The site on this target, a hemerythrin-like metal-binding protein from Spirochaetales, poses a problem of mixed chemistry. Acidic and basic side chains lie among nonpolar ones, across helices and loops. A binder must cover the greasy surface while finding partners for any charges it shields from water.

Target sequence: MNERTLIEWNERYSVGIPLIDDQHQRLVQMANELYEGCTQGEEAARAYFGSVIKKAVAYVKDHFATEERMLQEAGYPDYQNHKKQHEAFIRTILEEVKAFQEGRKFVPNHFARYLRDWTLEHIAVSDQSYKEFMSGNKRW

Starting binder, a helical minibinder of 73 residues: NQQDRIEIRILKRKISIQKEQIQMLKEDFQEVQESGGDDNDEEMELMREEFKALYKRLASLKRLLAEVIRRQQ

A model of the two together, with the target as the first chain:
Amino acid sequence: MNERTLIEWNERYSVGIPLIDDQHQRLVQMANELYEGCTQGEEAARAYFGSVIKKAVAYVKDHFATEERMLQEAGYPDYQNHKKQHEAFIRTILEEVKAFQEGRKFVPNHFARYLRDWTLEHIAVSDQSYKEFMSGNKRW
Amino acid sequence: NQQDRIEIRILKRKISIQKEQIQMLKEDFQEVQESGGDDNDEEMELMREEFKALYKRLASLKRLLAEVIRRQQ
């Protein structure tokens, strides 16, 4: 597997909040693991996806809830838009899980690229947008 | 104004990330080509559509950035 197809954690992705940075690093690791598992050839990819996706969704939801609580409590002005991004991602993932479970077309390679691309942009752009606002918040 | 400066910063980050995503897709495509076989045709067709979408979004972001910069002046 070519390293250039995976997200490499970089300090510039840090939002300066240890709990959130730890969760983001875990999200990056998860996205990379899913990419590697979903690009093994279709039969192996489908077996892998079926074995991990429930736990992956649960972790993503837990991270989103933590981040949303933090932003809401801090009064982040763009909180609603950030929450909508989380909701849209979850909706997309759950539809892919449903397609997989119902035996409809599920394309593991495409799904893996979607996860990688979304994770990268969310952490590197969307989450960076709250970094400066949160830097004055001593509670976090 | 302050809002324009923030928007410019965000757009520049979006453009940079979009370029990284395009580069990652190029590497994906190369790996598929090197694996060979007729079974790759459908995957390569899907990836060609992904390229089109990414390049279209990149062009749109560049146009929007140019517009915001012009408005600021």

All structures and binding outcomes here are computed, and none has been measured. Each step makes mutations in the parent sequence, meaning the best binder so far, and only an improvement is carried forward.

## Step 1: E20->L, L25->V

On the binder's first helix, E20 forms a salt bridge with target R12, and L25 grazes target R113 and R116. With these mutations, would you predict a stronger or weaker binder?

Result: Much weaker, as modelled. L20 trades the bridge for contact with target L120, while V25 makes only glancing contact. Valine suits helices less well than leucine, which may contribute, but neither mutation is tested alone.

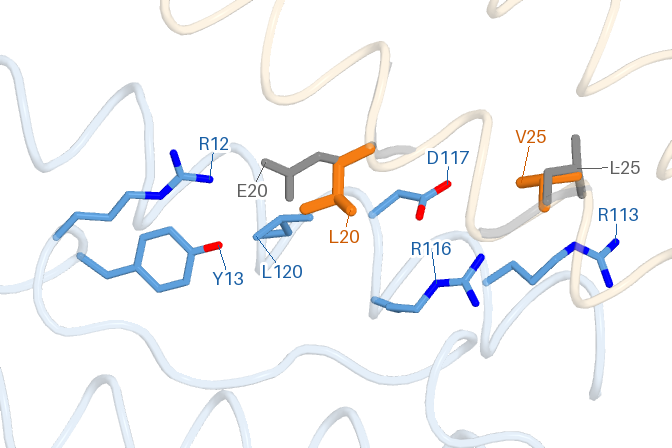
E20->L and L25->V near target R12, R116 and L120, with old side chains gray, new ones orange and target residues blue. Dashes in these pictures mark polar contacts in a single prediction; the discussion ignores those that don't recur across predictions.

## Step 2: Q21->T, E31->Q

Binder Q21 and E31, both on the first helix, hydrogen-bond to the target backbone at D117 and N2 respectively. Do these mutations render the binder less effective?

Result: Yes, it is predicted to be less effective. T21 still bonds to target D117, but Q31 has no lasting partner. The binder shifts, drawing its I17 off target A124 and V125 and breaking the bridge to target R12, which may explain the decline.

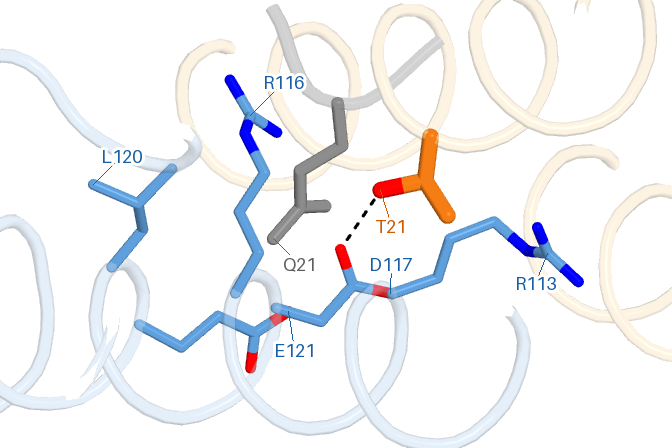
Q21->T among target R113, D117 and E121.

## Step 3: E20->Q, E50->Q

Binder E20 pairs with target R12. On the second helix, E50 hydrogen-bonds to target H110 and pairs with target R113. Does neutralizing both undermine what the parent sequence does well?

Result: Yes, it undermines predicted binding. Q20 rests on target L120, while Q50 only brushes its former partners. An amide cannot form a salt bridge, so lost charge pairing is a plausible cause.

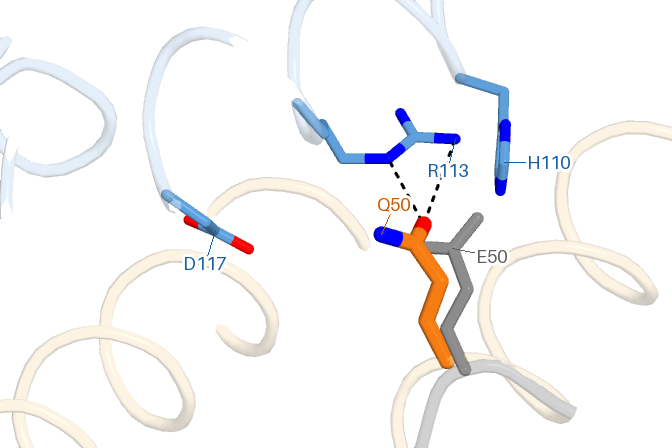
E50->Q beside target H110, R113 and D117.

## Step 4: L25->D, E31->Y

Binder L25 lightly touches target R113 and R116, and E31 bonds to the backbone of target N2. Could these mutations cost the binder some grip?

Result: Yes, the modelled grip loosens sharply. D25 gains a salt bridge to target R116 but sits close to target D117, and Y31 loses the backbone bond. Repulsion between the aspartates may outweigh the new attraction.

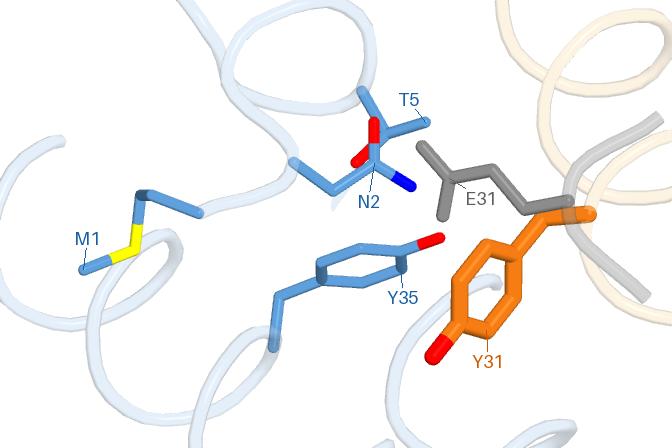
E31->Y near target N2, T5 and Y35.

## Step 5: E20->S, L25->V, E43->D, R57->A

Binder E20, E43 and R57 pair with target R12, R113 and E121 respectively, the latter two from the second helix. Binder L25 skims target R113 and R116. Is this variant a weaker or stronger partner?

Result: Far weaker, by prediction. D43 keeps its bridge and V25 stays marginal, but S20 and A57 hold nothing steadily. The lost bridges may matter, as may the valine shared with step 1.

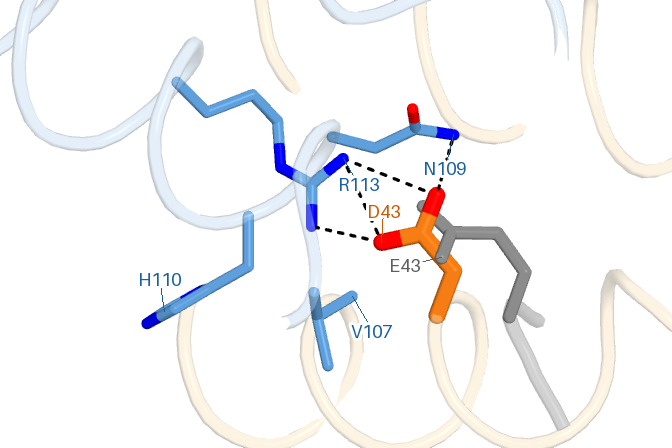
E43->D beside target N109 and R113.

## Step 6: I10->Y, Q23->F

On the first helix, binder I10 grazes target V125 and S129, and Q23 has no regular partner. With aromatic rings at both, would you expect a stronger or weaker binder?

Result: Neither; predicted binding is comparable, and the parent sequence stays. Y10 lies against target V125 and F23 against target R4. These added contacts bring no evident benefit.

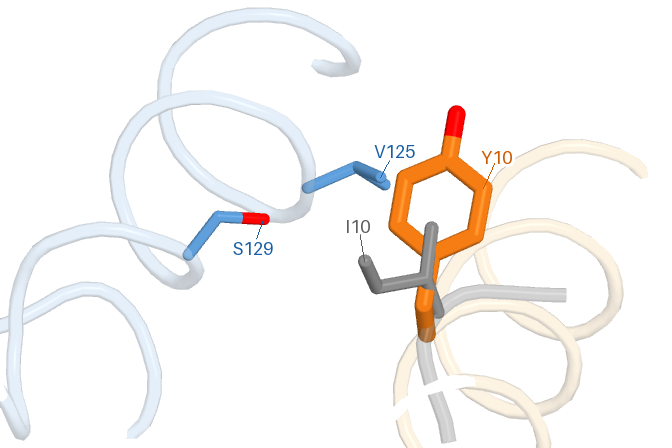
I10->Y near target V125 and S129.

## Step 7: E20->I, E27->A

Binder E20 pairs with target R12. Two turns along, E27 pairs with target R4 and hydrogen-bonds to target N2. Does removing both acids make the binder less effective?

Result: No, it is predicted to be more effective, and this becomes the parent sequence. I20 packs against target L120, and A27 keeps contact with target R4. Exposed salt bridges often earn little because water competes for the charges, so nonpolar contact may serve better, though neither mutation is isolated. Binder L20 also reaches target L120 in step 1, which casts more suspicion on L25->V there.

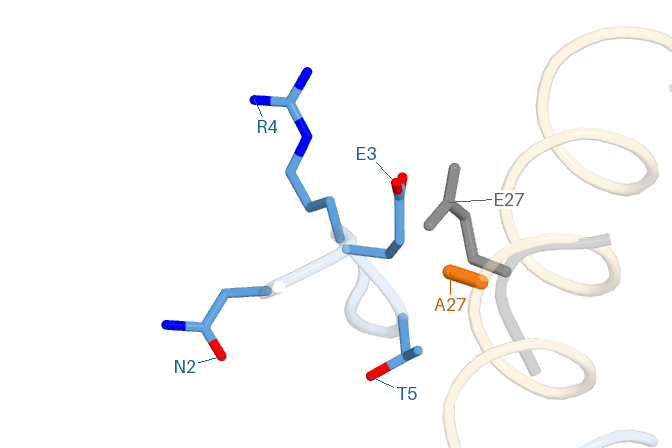
E27->A beside target N2, R4 and T5.

## Step 8: I17->V, M24->R, D38->E, E43->Q

On the first helix, binder I17 nestles among target L120, E121, A124 and V125, and M24 lies on target R116. Binder D38 sits free in the loop, while E43 engages target N109 and R113. Do these mutations undermine the parent sequence?

Result: Yes, predicted binding falls steeply. V17 no longer reaches target A124, Q43 loses the salt bridge, and E38 stays free. R24 reaches target T5 and L6 but places a positive charge by target R116. That charge and the thinner packing at 17 are both plausible causes.

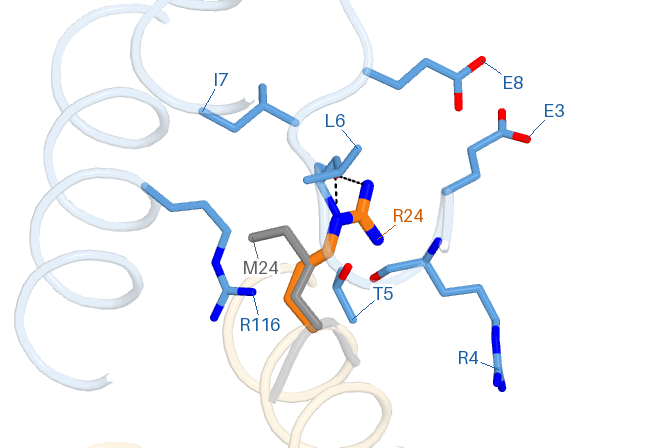
M24->R near target T5, L6 and R116.

## Step 9: Q21->M, A27->G, E43->Q, E50->L

Binder Q21 bonds to the backbone of target D117, A27 touches target R4, and E43 and E50 both pair with target R113. Could this set cost some grip?

Result: Yes, the computed grip loosens greatly. M21 touches target D117 without bonding, G27 leaves target R4, Q43 keeps only its bond to target N109, and L50 disengages. Stripping both acids from around target R113 probably hurts, and glycine may also destabilize the helix.

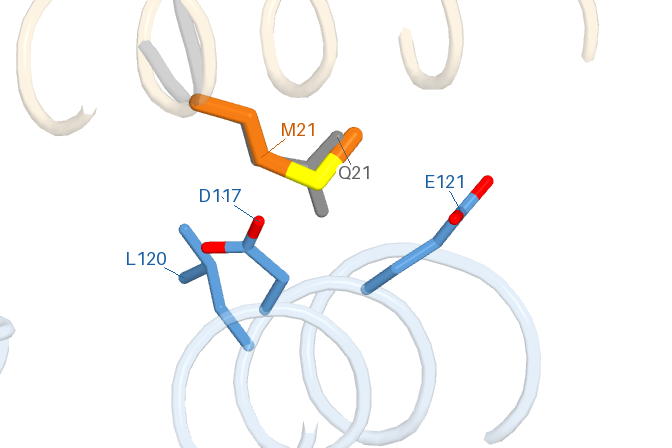
Q21->M beside target D117, L120 and E121.

## Step 10: K14->A, R57->Q

Binder K14, on the first helix, leans on target V125, while R57 pairs with target E121. Is this variant a weaker or stronger partner?

Result: Much weaker, the prediction suggests. A14 still touches target V125, but Q57 loses the salt bridge, and packing thins elsewhere. Together with step 5, this suggests that target E121 benefits from a positive partner at binder position 57.

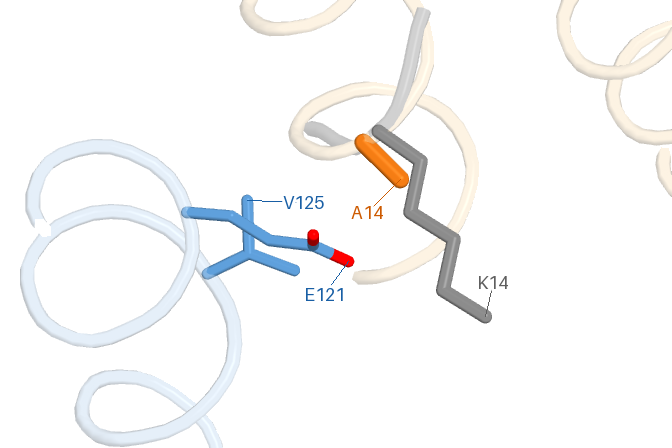
K14->A near target E121 and V125.

## Step 11: D4->L, M47->F

Binder D4, early in the first helix, makes no lasting contact, and M47, on the second, rests against target R113. Would you call this variant a stronger or weaker binder?

Result: Neither; it is modelled as comparable and is not kept. L4 remains unengaged, and F47 takes over the contact with target R113, though binder E43 loses its bridge there. The ring appears to be an adequate substitute for methionine.

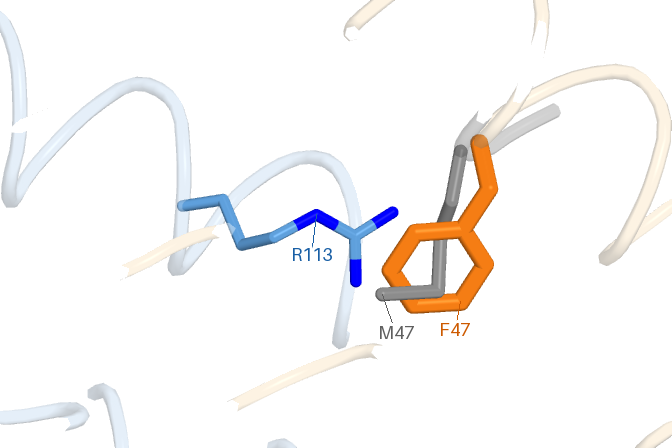
M47->F against target R113.

## Step 12: I17->Y, E50->Q

Binder I17 fits among target L120, E121, A124 and V125, and E50 engages target H110 and R113. Do these mutations leave the binder less effective?

Result: Yes, far less effective in the model. Y17 bonds to the backbone of target D117, while binder Q21 loses its own bond there. Contact with target A124 disappears, and Q50 disengages. Tyrosine may fit this patch poorly, compounding the lost salt bridge.

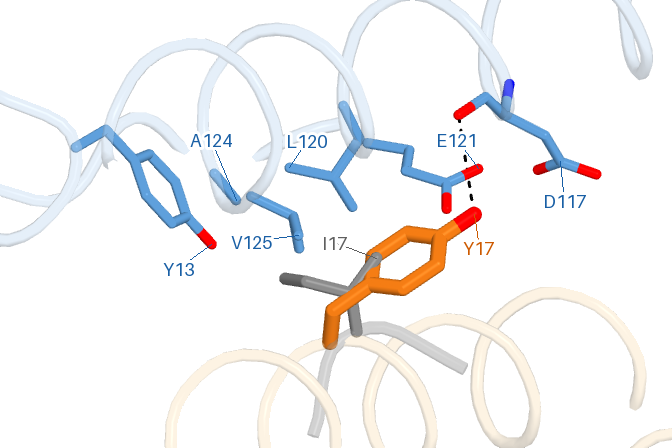
I17->Y among target D117, L120, A124 and V125.

## Step 13: I10->V, R13->E, Q21->D, L46->I

Binder I10 skims target V125, R13 lies on target V125 and Q128, and Q21 bonds to target D117. On the second helix, L46 touches target H110. Does this set undermine the existing interface?

Result: Yes, predicted binding suffers badly. No reliable bound arrangement emerges, so contacts cannot explain the loss. One possibility is that target D117 and E121 repel the new D21.

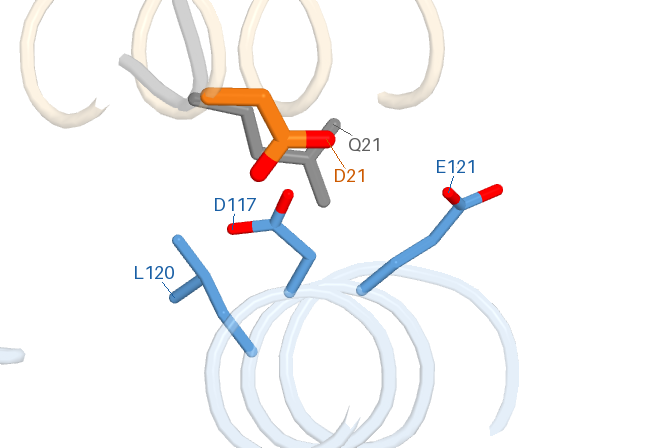
Q21->D, overlaid on the parent sequence's pose, near target D117, L120 and E121.

## Step 14: Q30->E, E31->R

Late in the first helix, binder Q30 has no steady partner and E31 now just brushes target T5. Could rearranging these charges cost some grip?

Result: No, the predicted grip stays about as before, and the parent sequence stands. E30 pairs with target R4, while R31 bonds to target Y35 but approaches target R113. Attraction and repulsion may cancel.

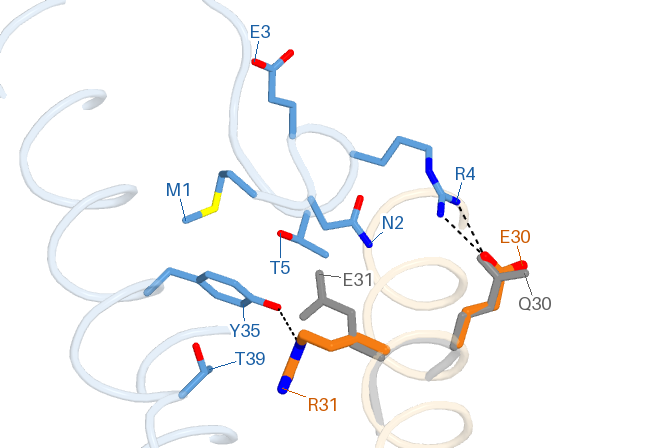
Q30->E and E31->R near target R4, T5 and Y35.

## Step 15: E31->W, E34->S

Binder E31 grazes target T5, and E34, a turn further on, holds nothing steadily. Is this variant a weaker or stronger partner?

Result: Apparently neither, as computed, so it is set aside. W31 rests on target M1, and S34 stays free. This end of the helix seems to contribute little in the present parent sequence.

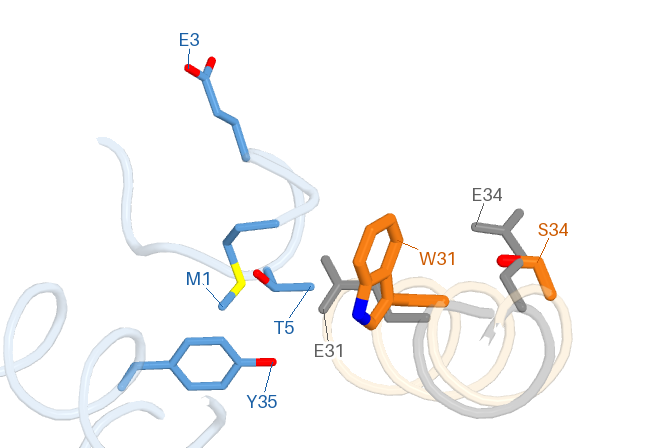
E31->W and E34->S near target M1, T5 and Y35.

## Step 16: Q21->A, L25->H

Binder Q21 bonds to the backbone of target D117, and L25 lightly touches target R113 and R116. Would you expect these mutations to give a stronger or weaker binder?

Result: Neither; the prediction is comparable, and the parent sequence is retained. A21 hardly reaches target D117, but H25 hydrogen-bonds to it and lies against target R113. The new bond may compensate for the old.

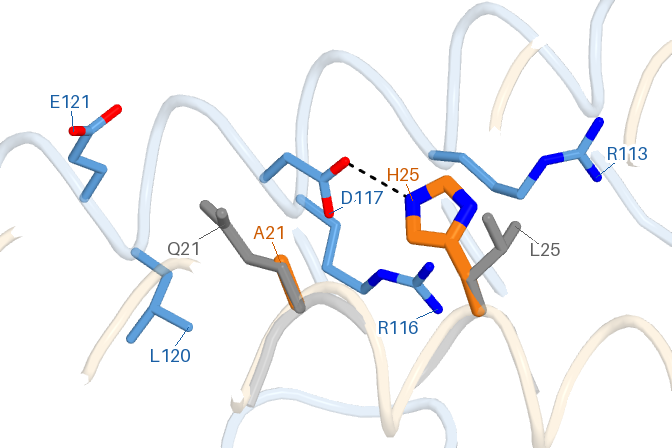
Q21->A and L25->H beside target R113, R116 and D117.

## Step 17: Q21->K, M24->F, E43->Q, M47->F

Binder Q21 bonds to target D117, M24 rests on target R116, E43 engages target N109 and R113, and M47 touches that same arginine. Do these mutations render the binder less effective?

Result: No, it is predicted to be more effective, and all four enter the parent sequence. K21 forms a salt bridge with target E121. F24 spans target R4, T5, L6, I7, R116 and L120, linking the N-terminal stretch to the helical face. Q43 keeps the bond to target N109, and F47 stays on target R113. K21 and F24 are the likeliest contributors, since M47->F brings no evident gain in step 11, but neither is isolated.

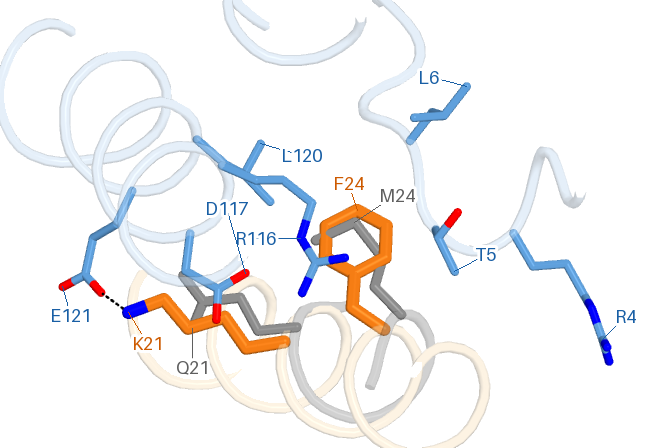
M24->F and Q21->K among target R4, L6, R116, L120 and E121.

## Step 18: R13->Q, K21->N, F24->Y, F47->Y

Binder R13 touches target V125 and Q128, K21 pairs with target E121, F24 sits between target I7, R116 and their neighbours, and F47 lies on target R113. Does this set undermine what the parent sequence does well?

Result: Yes, and severely in the model. Q13 loses target Q128, N21 loses the bridge, and Y24 loses target I7, although Y47 adds a hydrogen bond to target R113. Binder I20 also leaves target L120. Lost charge pairing and looser packing probably share the blame.

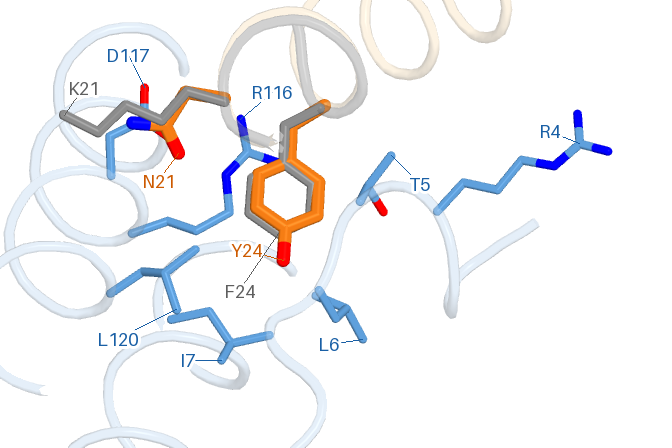
F24->Y and K21->N near target I7, R116, D117 and L120.

## Step 19: F24->Q, A27->E

Binder F24 packs between target residues R4 to I7 and target R116 and L120, while A27 touches target R4. Could polar replacements cost some grip?

Result: Yes, the predicted grip loosens markedly. Q24 hydrogen-bonds to target R116 and the backbone of target L6, and E27 restores the bridge to target R4. Most of the ring's packing is gone, however, and the polar bonds apparently cannot replace it.

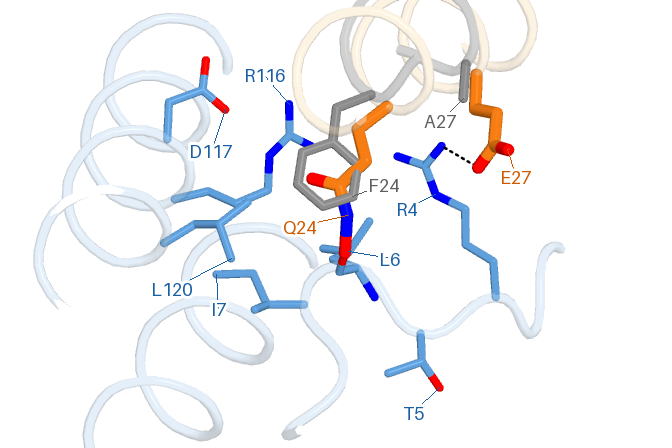
F24->Q and A27->E near target R4, L6 and R116.

## What this target wants

The best design is the one from step 17. It carries E20->I, Q21->K, M24->F, E27->A, E43->Q and M47->F, and is predicted to bind far better than the start.

Final sequence: NQQDRIEIRILKRKISIQKIKIQFLKADFQEVQESGGDDNDEQMELFREEFKALYKRLASLKRLLAEVIRRQQ

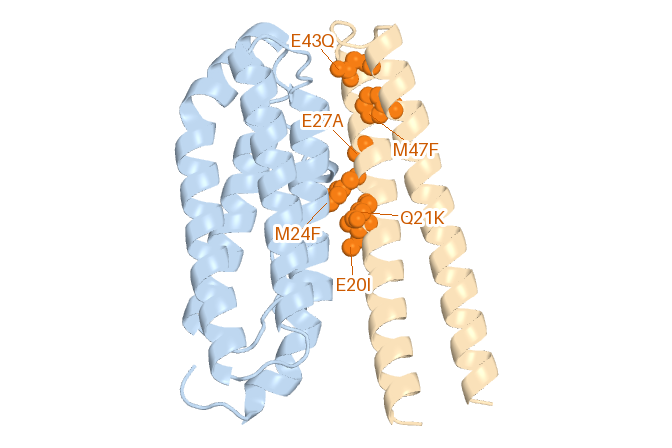
The final complex, with the target pale blue, the binder pale orange and side chains that differ from the start as orange spheres.

The predictions favor a nonpolar strip along the binder's first helix: I17 on the patch around target A124 and V125, I20 on target L120, and F24 between the target's N-terminal stretch and R116, with a small A27 alongside. Around that strip, they favor complementary charges. Binder K21 and R57 meet target E121, and binder E50 meets target H110 and R113. Binder D28 pairs with target R116, though it is never varied. Binder position 43 can do without its charge, and 47 accepts methionine or phenylalanine.

Because mutations always come in groups, these preferences are inferences. The predictions argue against valine or tyrosine at binder position 17, arginine, glutamine or tyrosine at 24, valine at 25, acids at 21 or 25 near target D117, and removing the charge at 50 or 57. They favor preserving close nonpolar packing over trading it for extra polar bonds.